The target is arsenate reductase from Cytophaga.

Target sequence: MPNITLFGIKNCDTMQKAFHWLDSKHIAYTFHDFKKGNLTQEDVSFWLKDLTIEEVINKKGTTWKKLSEDEKNAVSNENAAIELILKNPSLVKRPLVQMGKKHVVGFNPEQWDILFS

Starting nanobody, numbered sequentially along the chain: QVQLVESGGGLVQAGGSLRLSCAASGSLSQYPAVGWYRQAPGKQRELVAAILWDGTTNYADSVKGRFTLSRDNAKNTVYLQMNSLKPEDTAVYYCNVADQSLYWGQGTQVTVSS

Predicted complex (target, then binder):
């Protein structure tokens, strides 16, 4: 099993459920907290080698709804999407789970049973 | 959205073999894992075997040494070779991908007679 890194926000209900699930299964992971301000262009570029912009960006939250129409339209361009994510990490669907070069987005116990069994 | 179709089930005598197929409508390489599950009457669905994106395979203890998972990327198909079948292996067998989808197909029935 490659190393597991979870990206997200510590005090989010979904993240707490994910931490509890991993802990209850004794699965080791590293947590990258968006609130610590250390998300880099290299991190986001690496995600986008595996995931689409649509898979990464949460368009249902308040952060997305507060964006201008120009900003919303620009996310179809990868470089613009990376810049927007770095300025607004809350746009990223959470947890974003990195397992080497492969990624999954969101907490789904049935899916995670397959991945981490 | 990929569609998965299970096939290859049937009636077989104990000690016999079957090969199940999980055919996908598109590439399976985008998914982090593909799993085979089974559900016997009155029992919960259980994971039988999984193949991960890196080719790692995992098996339930009850089938280790008897079942072998393989993947044919050219055909977008995952196979479950089941040898030395026992009556306890009787179940409907399902495949699924590591995806947010919660839909299960009809599965393929395996019946092992003593």
């Amino acid at each position: 099993m490659p190393n597991i890194t979870l990206f997200g926000i510590k005090n989010c209900d979904t993240m707490q459920k994910a931490f509890h699930w991993l802990d209850s299964k004794h699965i080791a992971y590293t947590f990258h907290d968006f609130k610590k301000g250390n998300l880099t262009q290299e991190d986001v570029s690496f995600w986008l080698k595996d995931l689409t912009i649509e898979e990464v960006i949460n368009k249902k939250g308040t952060t997305w709804k507060k964006l201008s129409e120009d900003e919303k339209n620009a996310v179809s361009n990868e470089n613009a999407a990376i810049e927007l994510i770095l300025k607004n990490p809350s746009l990223v669907k959470r947890p974003l789970v990195q397992m080497g070069k492969k990624h999954v987005v969101g907490f789904n116990p049935e899916q995670w049973d397959i991945l981490f069994s | 959205q990929v569609q998965l179709v299970e096939s290859g089930g049937g009636l077989v005598q104990a000690g016999g073999s079957l090969r199940l197929s999980c055919a996908a409508s598109g590439s399976l390489s985008q998914y982090p894992a593909v799993g085979w599950y089974r559900q016997a009457p009155g029992k919960q669905r259980e994971l039988v075997a999984a193949i991960l994106w890196d080719g790692t395979t995992n098996y339930a203890d009850s089938v280790k040494g008897r079942f072998t998972l393989s993947r044919d990327n050219a055909k977008n198909t995952v196979y479950l070779q089941m040898n030395s079948l026992k009556p306890e292996d009787t179940a409907v067998y399902y495949c699924n991908v590591a995806d947010q989808s919660l839909y299960w197909g009809q599965g393929t029935q395996v019946t092992v007679s003593s």

All structures and binding outcomes here come from computation, and none has been measured.

The first step is D54L/V97P. In the binder, Asp54 of CDR2 grazes the target's Pro2, and Val97 of CDR3 grazes the target's Ile114. The variant scores below the starting design, which remains the reference. It cannot be placed on the target with confidence, so there are no new contacts to read. Proline removes a backbone NH and may distort the base of CDR3, but the leucine could also be responsible.

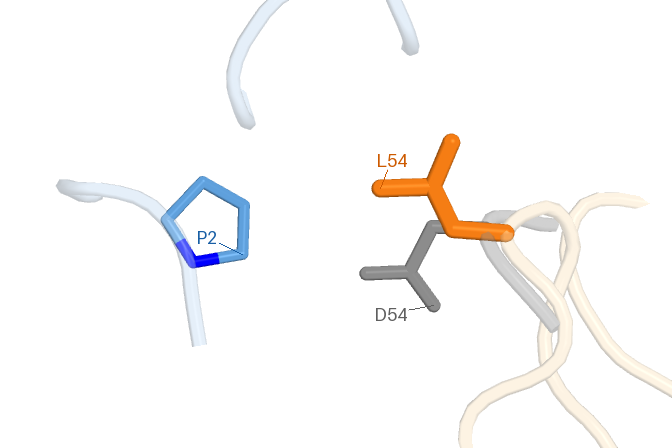
D54L near the target's Pro2, with the variant laid onto the earlier pose, the old side chain in gray, the new one in orange and the target in blue. These views use one predicted model apiece and draw its polar contacts as dashes; a bond that most other predictions lack is treated as absent in the text.

Q30D/P32V changes CDR1. Gln30 lies at the edge of the target's Lys102, while Pro32 rests against the target's Lys102, Val104 and Leu115. The modelled interface improves, and this design becomes the reference. Asp30 hydrogen-bonds to Lys102 through its backbone, a bond that the binder's Ser29 gives up, and Val32 sits on Val104 and Leu115. In CDR3, Asp99 gains a backbone bond to the target's Gln111, Gln100 bonds to the backbone of the target's His103, and the binder's Leu102 meets Gln111. Replacing proline may let the loops settle while keeping a nonpolar group on a nonpolar patch, though neither swap is isolated.

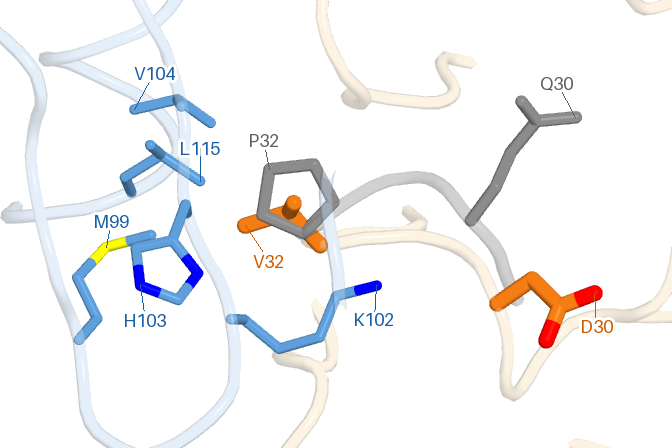
Q30D/P32V with the target's Met99, Lys102, His103, Val104 and Leu115.

Next comes L52Y/A98V. Leu52 in CDR2 leans on the target's Met1, and Ala98 in CDR3 only just reaches the target's Ile114 and Leu115. The pair is predicted to boost binding and is carried forward. Val98 fits against the target's Gln111 and Leu115, whereas Tyr52 merely brushes Ile114 and Leu115. The binder's Trp53 gains the target's Phe116, and Gln100 adds contact with the target's Val104 and a backbone bond to Gln111. The binder's Tyr37 and Leu102 lose Ile114 and Gln111, respectively. Valine plausibly fills space that alanine leaves empty, but the tyrosine may contribute too.

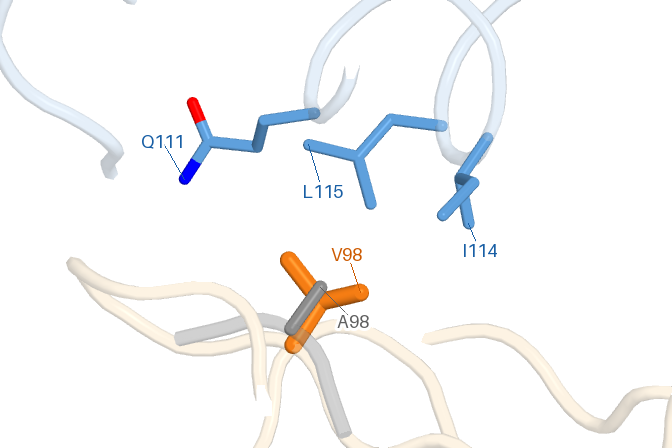
A98V with the target's Gln111, Ile114 and Leu115.

In Y31E/N96L, both original residues are marginal: Tyr31 skims the target's Lys102, and Asn96 skims the target's Ile114. The result scores far below the reference. Leu96 now lies against Ile114, as do the binder's Tyr37 and Val98, but Glu31 makes no salt bridge with Lys102. Trp53 loses the target's Phe116, and Gln100 loses its backbone bond to the target's Gln111. Extra contact with Ile114 apparently does not make up for disturbance elsewhere.

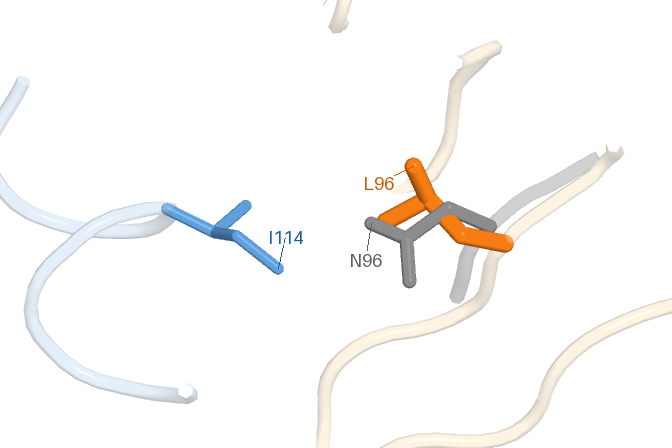
N96L beside the target's Ile114.

V98F enlarges the binder residue that sits on the target's Gln111 and Leu115. The modelled interface deteriorates sharply. Phe98 keeps both partners and also reaches the target's Val104, but its surroundings shift. The binder's Val32 moves off Leu115 toward the target's Lys102 and Val104, Trp53 leaves the target's Phe116, and Asp99 loses its backbone bond to Gln111. The ring is probably too large for this spot and displaces its neighbours.

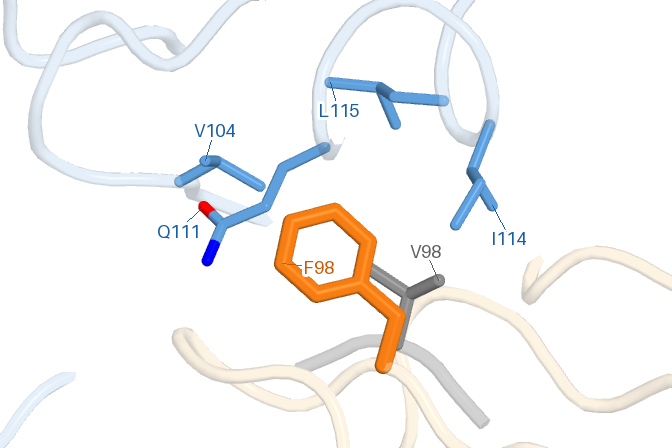
V98F among the target's Val104, Gln111, Ile114 and Leu115.

V32A/Q100N shortens two binder side chains. In the reference, Val32 covers the target's Met99 and Leu115. Gln100 lies against the target's Glu55 and Val104, bonds to the backbone of His103 and Val105, and uses its own backbone to bond to Gln111. The change is predicted to diminish binding. Ala32 has only faint contact with the target. Asn100 bonds to Glu55 and keeps the Val105 and Gln111 bonds, but misses His103 and Val104. Lost reach at either position could account for the decline.

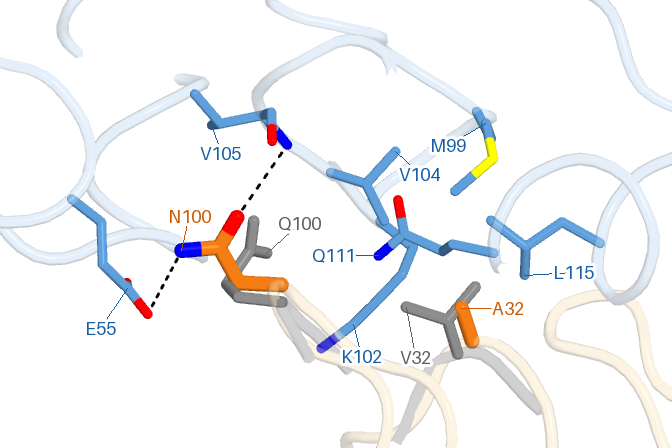
V32A/Q100N with the target's Glu55, Met99, Lys102, Val104, Val105, Gln111 and Leu115.

With Y31W, the tyrosine that skims the target's Lys102 gives way to a larger aromatic residue. The swap is predicted to be tolerated, with no real gain, and the reference stays. Trp31 is just as peripheral, although the binder's Val32 picks up the target's Val104. The side chain at position 31 seems to have little to do with the target.

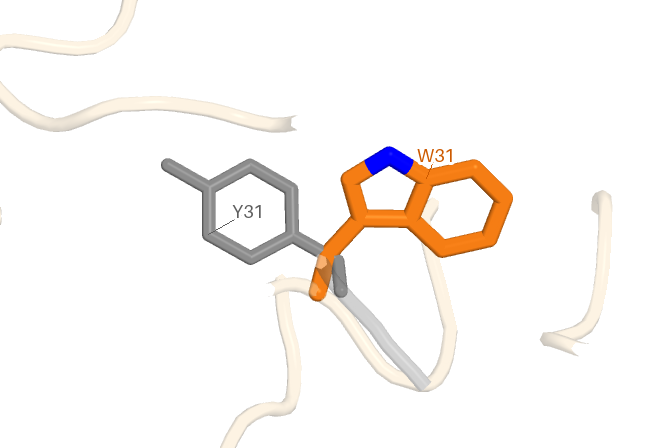
Y31W, with no target residue close enough to be drawn.

The following step is Y52H/V98G. Tyr52 lightly touches the target's Ile114 and Leu115, and Val98 is seated on the target's Gln111 and Leu115. This variant falls far below the reference and yields no reliable model of the complex. Glycine removes the side chain that covers Leu115 and makes CDR3 more flexible, which is a likely cause, though the histidine cannot be cleared.

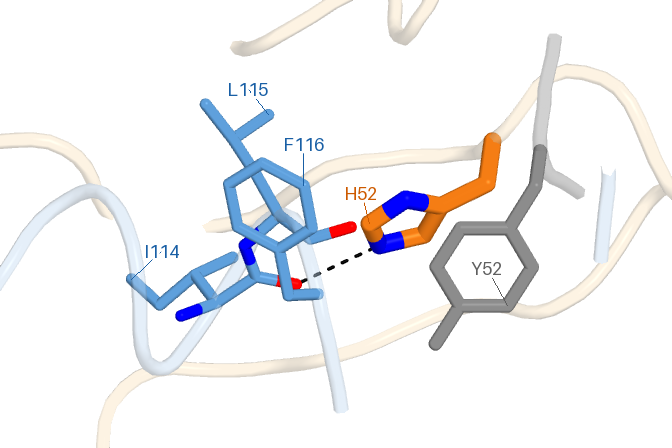
Y52H near the target's Ile114, Leu115 and Phe116.

D30Y/Y31D exchanges two neighbours in CDR1. Asp30 bonds through its backbone to the target's Lys102, which Tyr31 only skims. The exchange is predicted to be severely damaging, and the binding position becomes uncertain. The loop's composition is unchanged, so the placement of the ring and the charge appears to matter, but no contacts are available to show how.

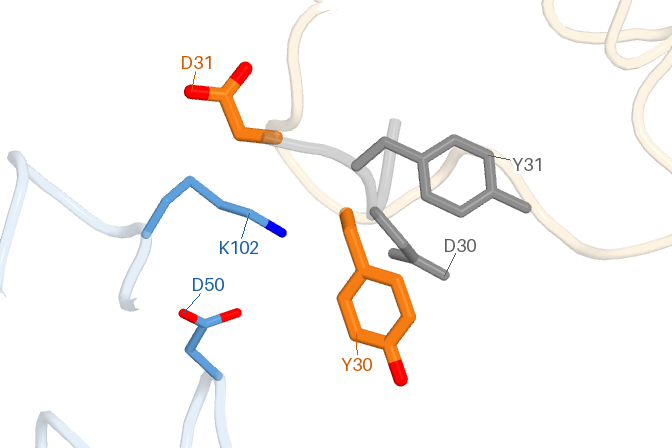
D30Y/Y31D laid onto the earlier pose, with the target's Asp50 and Lys102.

D30G removes the side chain of the binder residue whose backbone bonds to the target's Lys102. It scores about level with the reference and is not kept. Gly30 makes the same bond, while the binder's Trp53 slips off the target's Phe116. The carboxylate therefore looks dispensable, as suits an interaction made by the main chain.

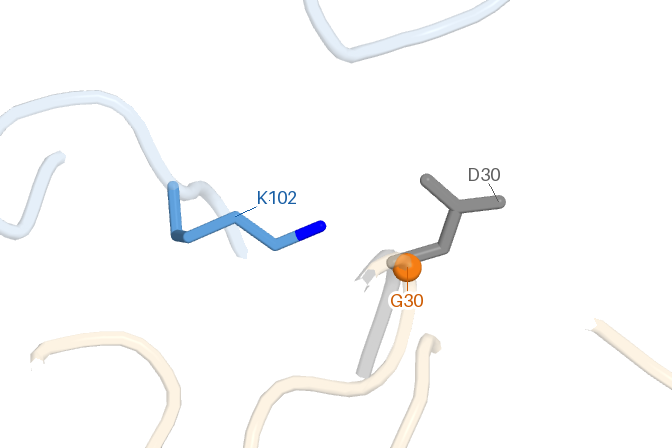
D30G beside the target's Lys102.

Y31L/V32I puts aliphatic residues in place of Tyr31, on the fringe of the target's Lys102, and Val32, on the target's Met99 and Leu115. The modelled interface is essentially no better or worse, so the reference holds. Leu31 has no lasting contact, Ile32 keeps both of valine's partners, and the binder's Gln100 loses the target's Val104. Position 32 seems to accept a slightly larger branched side chain, and position 31 does not appear to need a ring.

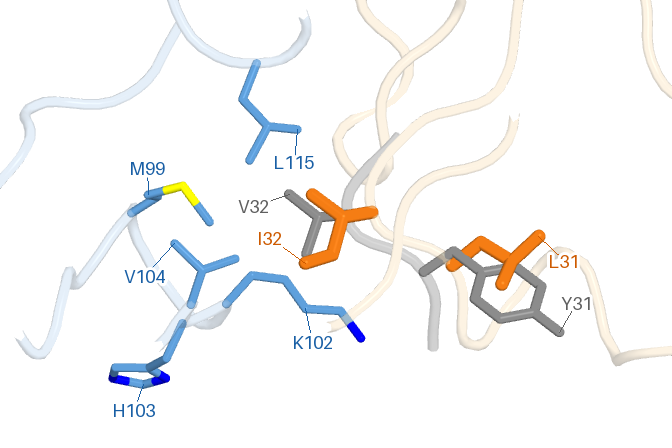
Y31L/V32I with the target's Met99, Lys102, His103, Val104 and Leu115.

D30W/Y31W places tryptophans side by side, where Asp30 has its backbone bond to the target's Lys102 and Tyr31 grazes the same residue. Predicted binding drops steeply. Trp30 preserves the bond, Trp31 makes no consistent contact, and the binder's Trp53 loses the target's Phe116. Since Y31W alone is neutral, the cost probably comes from bulk at position 30 or from the two rings together. The contacts explain little, as D30G loses Phe116 without penalty.

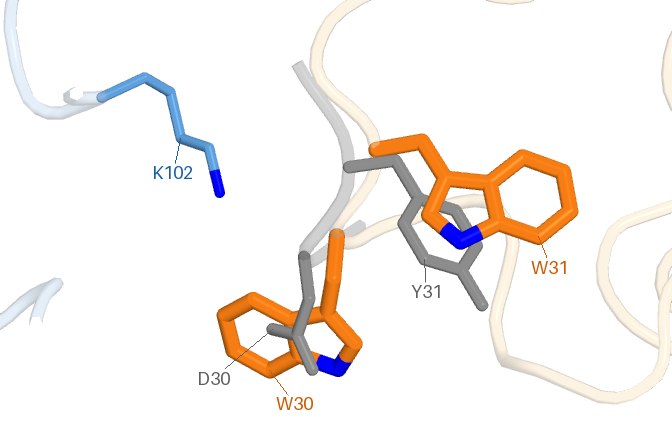
D30W/Y31W next to the target's Lys102.

Y31G/D54E alters two binder residues at the rim, Tyr31 by the target's Lys102 and Asp54 by the target's Pro2. The design scores far below the reference, and no trustworthy pose emerges. Glycine may loosen CDR1, or Asp54 may help shape CDR2. Both swaps at position 54 accompany an uncertain pose, but neither is tested alone.

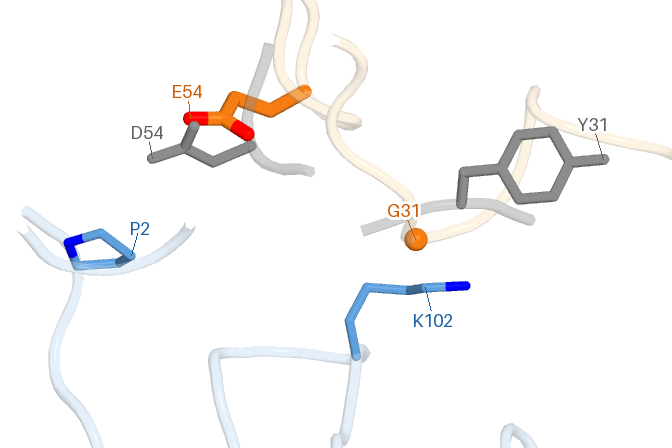
Y31G/D54E laid onto the earlier pose, with the target's Pro2 and Lys102.

W53V replaces a CDR2 residue that spreads across the target's Pro2, Met99, Lys102, Leu115 and Phe116. The swap is predicted to be damaging. Val53 retains only Lys102. The binder's Tyr37 gains contact with the target's Ile114 and a bond to Ser117, but Val98 loses the target's Gln111 and Gln100 loses its bond to the target's His103. Valine is presumably too small to cover the largely nonpolar surface under the indole ring.

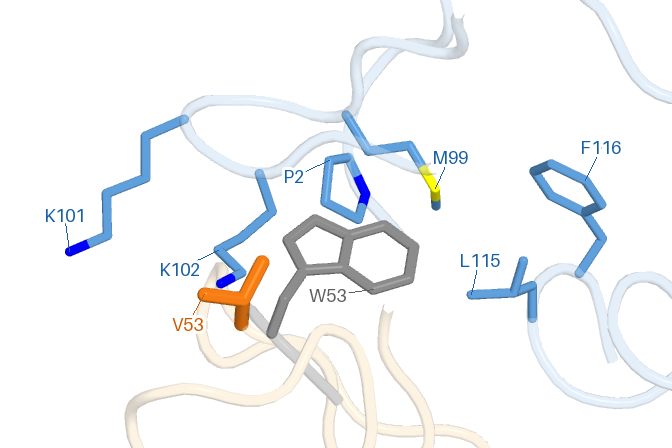
W53V with the target's Pro2, Met99, Lys101, Lys102, Leu115 and Phe116.

L102V trims the binder's Leu102, a CDR3 residue lying on the target's Glu110 and Ile114. The change is predicted to be advantageous, and the variant takes over as the reference. Val102 keeps both partners and adds the target's Gln111. The binder's Val98 now reaches Ile114, and Val32 gains the target's Lys102 and Val104. The shorter side chain probably lets the binder sit closer to this helix, tightening the fit in CDR1 as well.

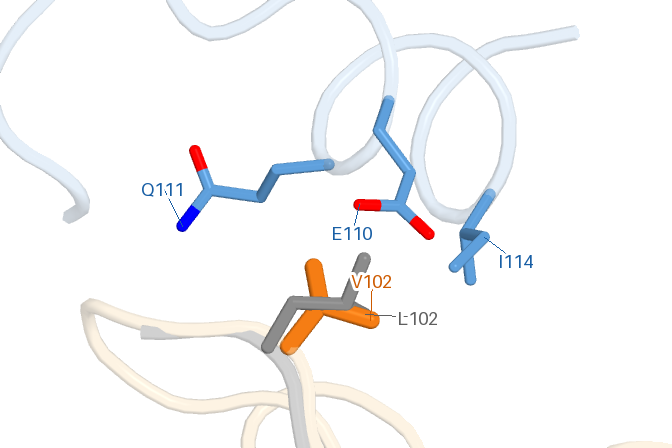
L102V against the target's Glu110, Gln111 and Ile114.

In D30Y/W53I, the starting point is Asp30, with its backbone bond to the target's Lys102, and Trp53, which covers its broad patch and now also bonds to the backbone of the target's Met99. The modelled interface deteriorates greatly. Tyr30 keeps the Lys102 bond, but Ile53 has no stable contact, and the binder's Val32 loses the target's Val104. Losing the indole is a likely cause, in line with W53V, and bulk at position 30 may add to it.

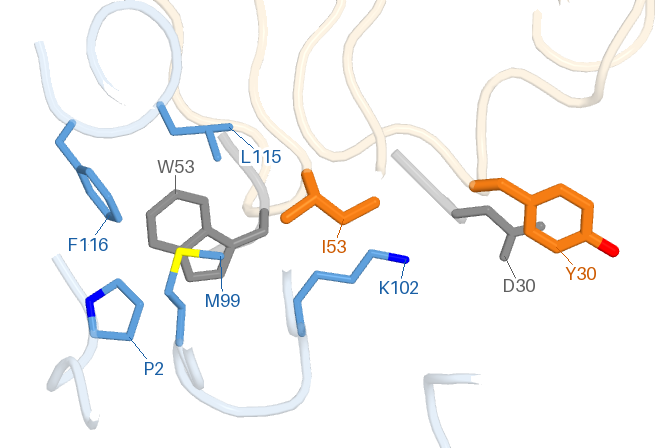
D30Y/W53I with the target's Pro2, Met99, Lys102, Leu115 and Phe116.

D30H/W53L changes the same binder residues, Asp30 at the target's Lys102 and Trp53 on the patch around the target's Met99. It scores far below the reference. His30 maintains the backbone bond, Leu53 touches only Lys102, and the binder's Val32 comes away from the target's Met99 and Val104. Leucine offers neither tryptophan's flat surface nor its hydrogen-bond donor, which may explain much of the loss, although the histidine's share is unknown.

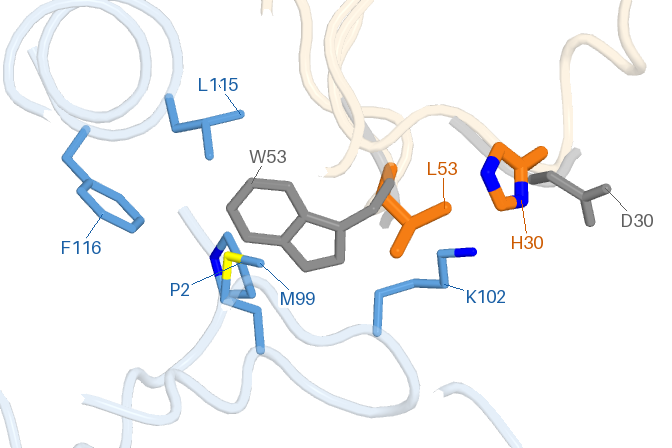
D30H/W53L with the target's Pro2, Met99, Lys102, Leu115 and Phe116.

Q100N removes a methylene from the binder's Gln100, which bonds to the backbone of the target's His103 and Val105, rests on Val104 and has a backbone bond to Gln111. On its own, this swap is predicted to diminish binding. Asn100 lies against Val105 and keeps the Val105 and Gln111 bonds, but again misses His103 and Val104. The binder's Asp30 also loses its bond to the target's Lys102. Glutamine's length appears necessary to span this stretch of strand.

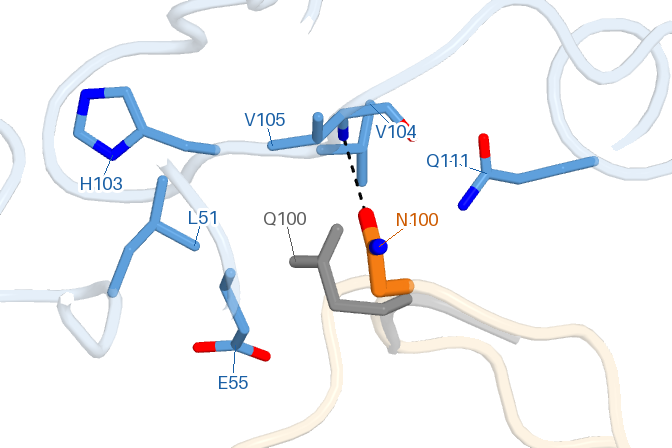
Q100N with the target's Leu51, Glu55, His103, Val104, Val105 and Gln111.

The best design overall carries Q30D/P32V/L52Y/A98V/L102V. It scores far above the start, and its interface is predicted with confidence.

Final sequence: QVQLVESGGGLVQAGGSLRLSCAASGSLSDYVAVGWYRQAPGKQRELVAAIYWDGTTNYADSVKGRFTLSRDNAKNTVYLQMNSLKPEDTAVYYCNVVDQSVYWGQGTQVTVSS

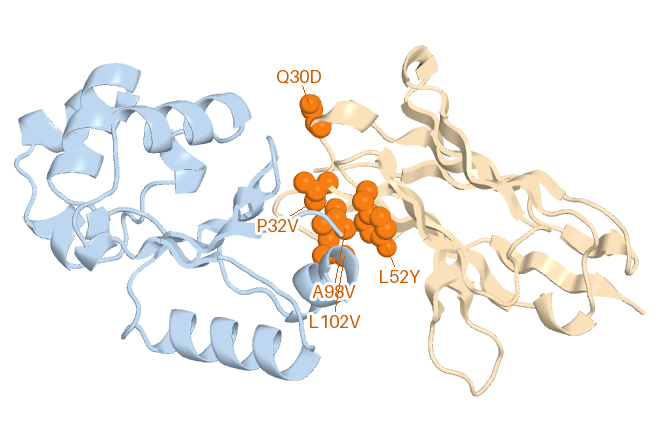
The whole final complex, with the target in pale blue, the binder in pale orange and the side chains that differ from the start as orange spheres.

The predictions favor a binder that covers the nonpolar surface between the target's strand residues Met99 and Val104 and its helical Ile114, Leu115 and Phe116. They favor tryptophan at binder position 53, where it spreads from the target's Pro2 to Phe116 and bonds to the Met99 backbone. Compact, branched side chains suit the rest: valine or isoleucine at 32, valine at 98 against the target's Gln111, Ile114 and Leu115, and valine at 102 against Glu110, Gln111 and Ile114.

The favored polar contacts mostly involve backbone. Glutamine at binder position 100 reaches the main chain of the target's His103 and Val105. The backbones of the binder's Asp99 and Gln100 bond to the target's Gln111, and those of Ser29 and Asp30 bond to the target's Lys102. The binder's framework Trp104 adds a bond to the target's Glu110.

The models argue against an aliphatic residue at binder position 53, phenylalanine at 98 and asparagine at 100. Evidence from paired swaps, which is less certain, also disfavors glycine at 98, rings at 30, acidic residues or glycine at 31, and changes to Asp54. Glycine at 30 and tryptophan or leucine at 31 are predicted to be tolerated without benefit.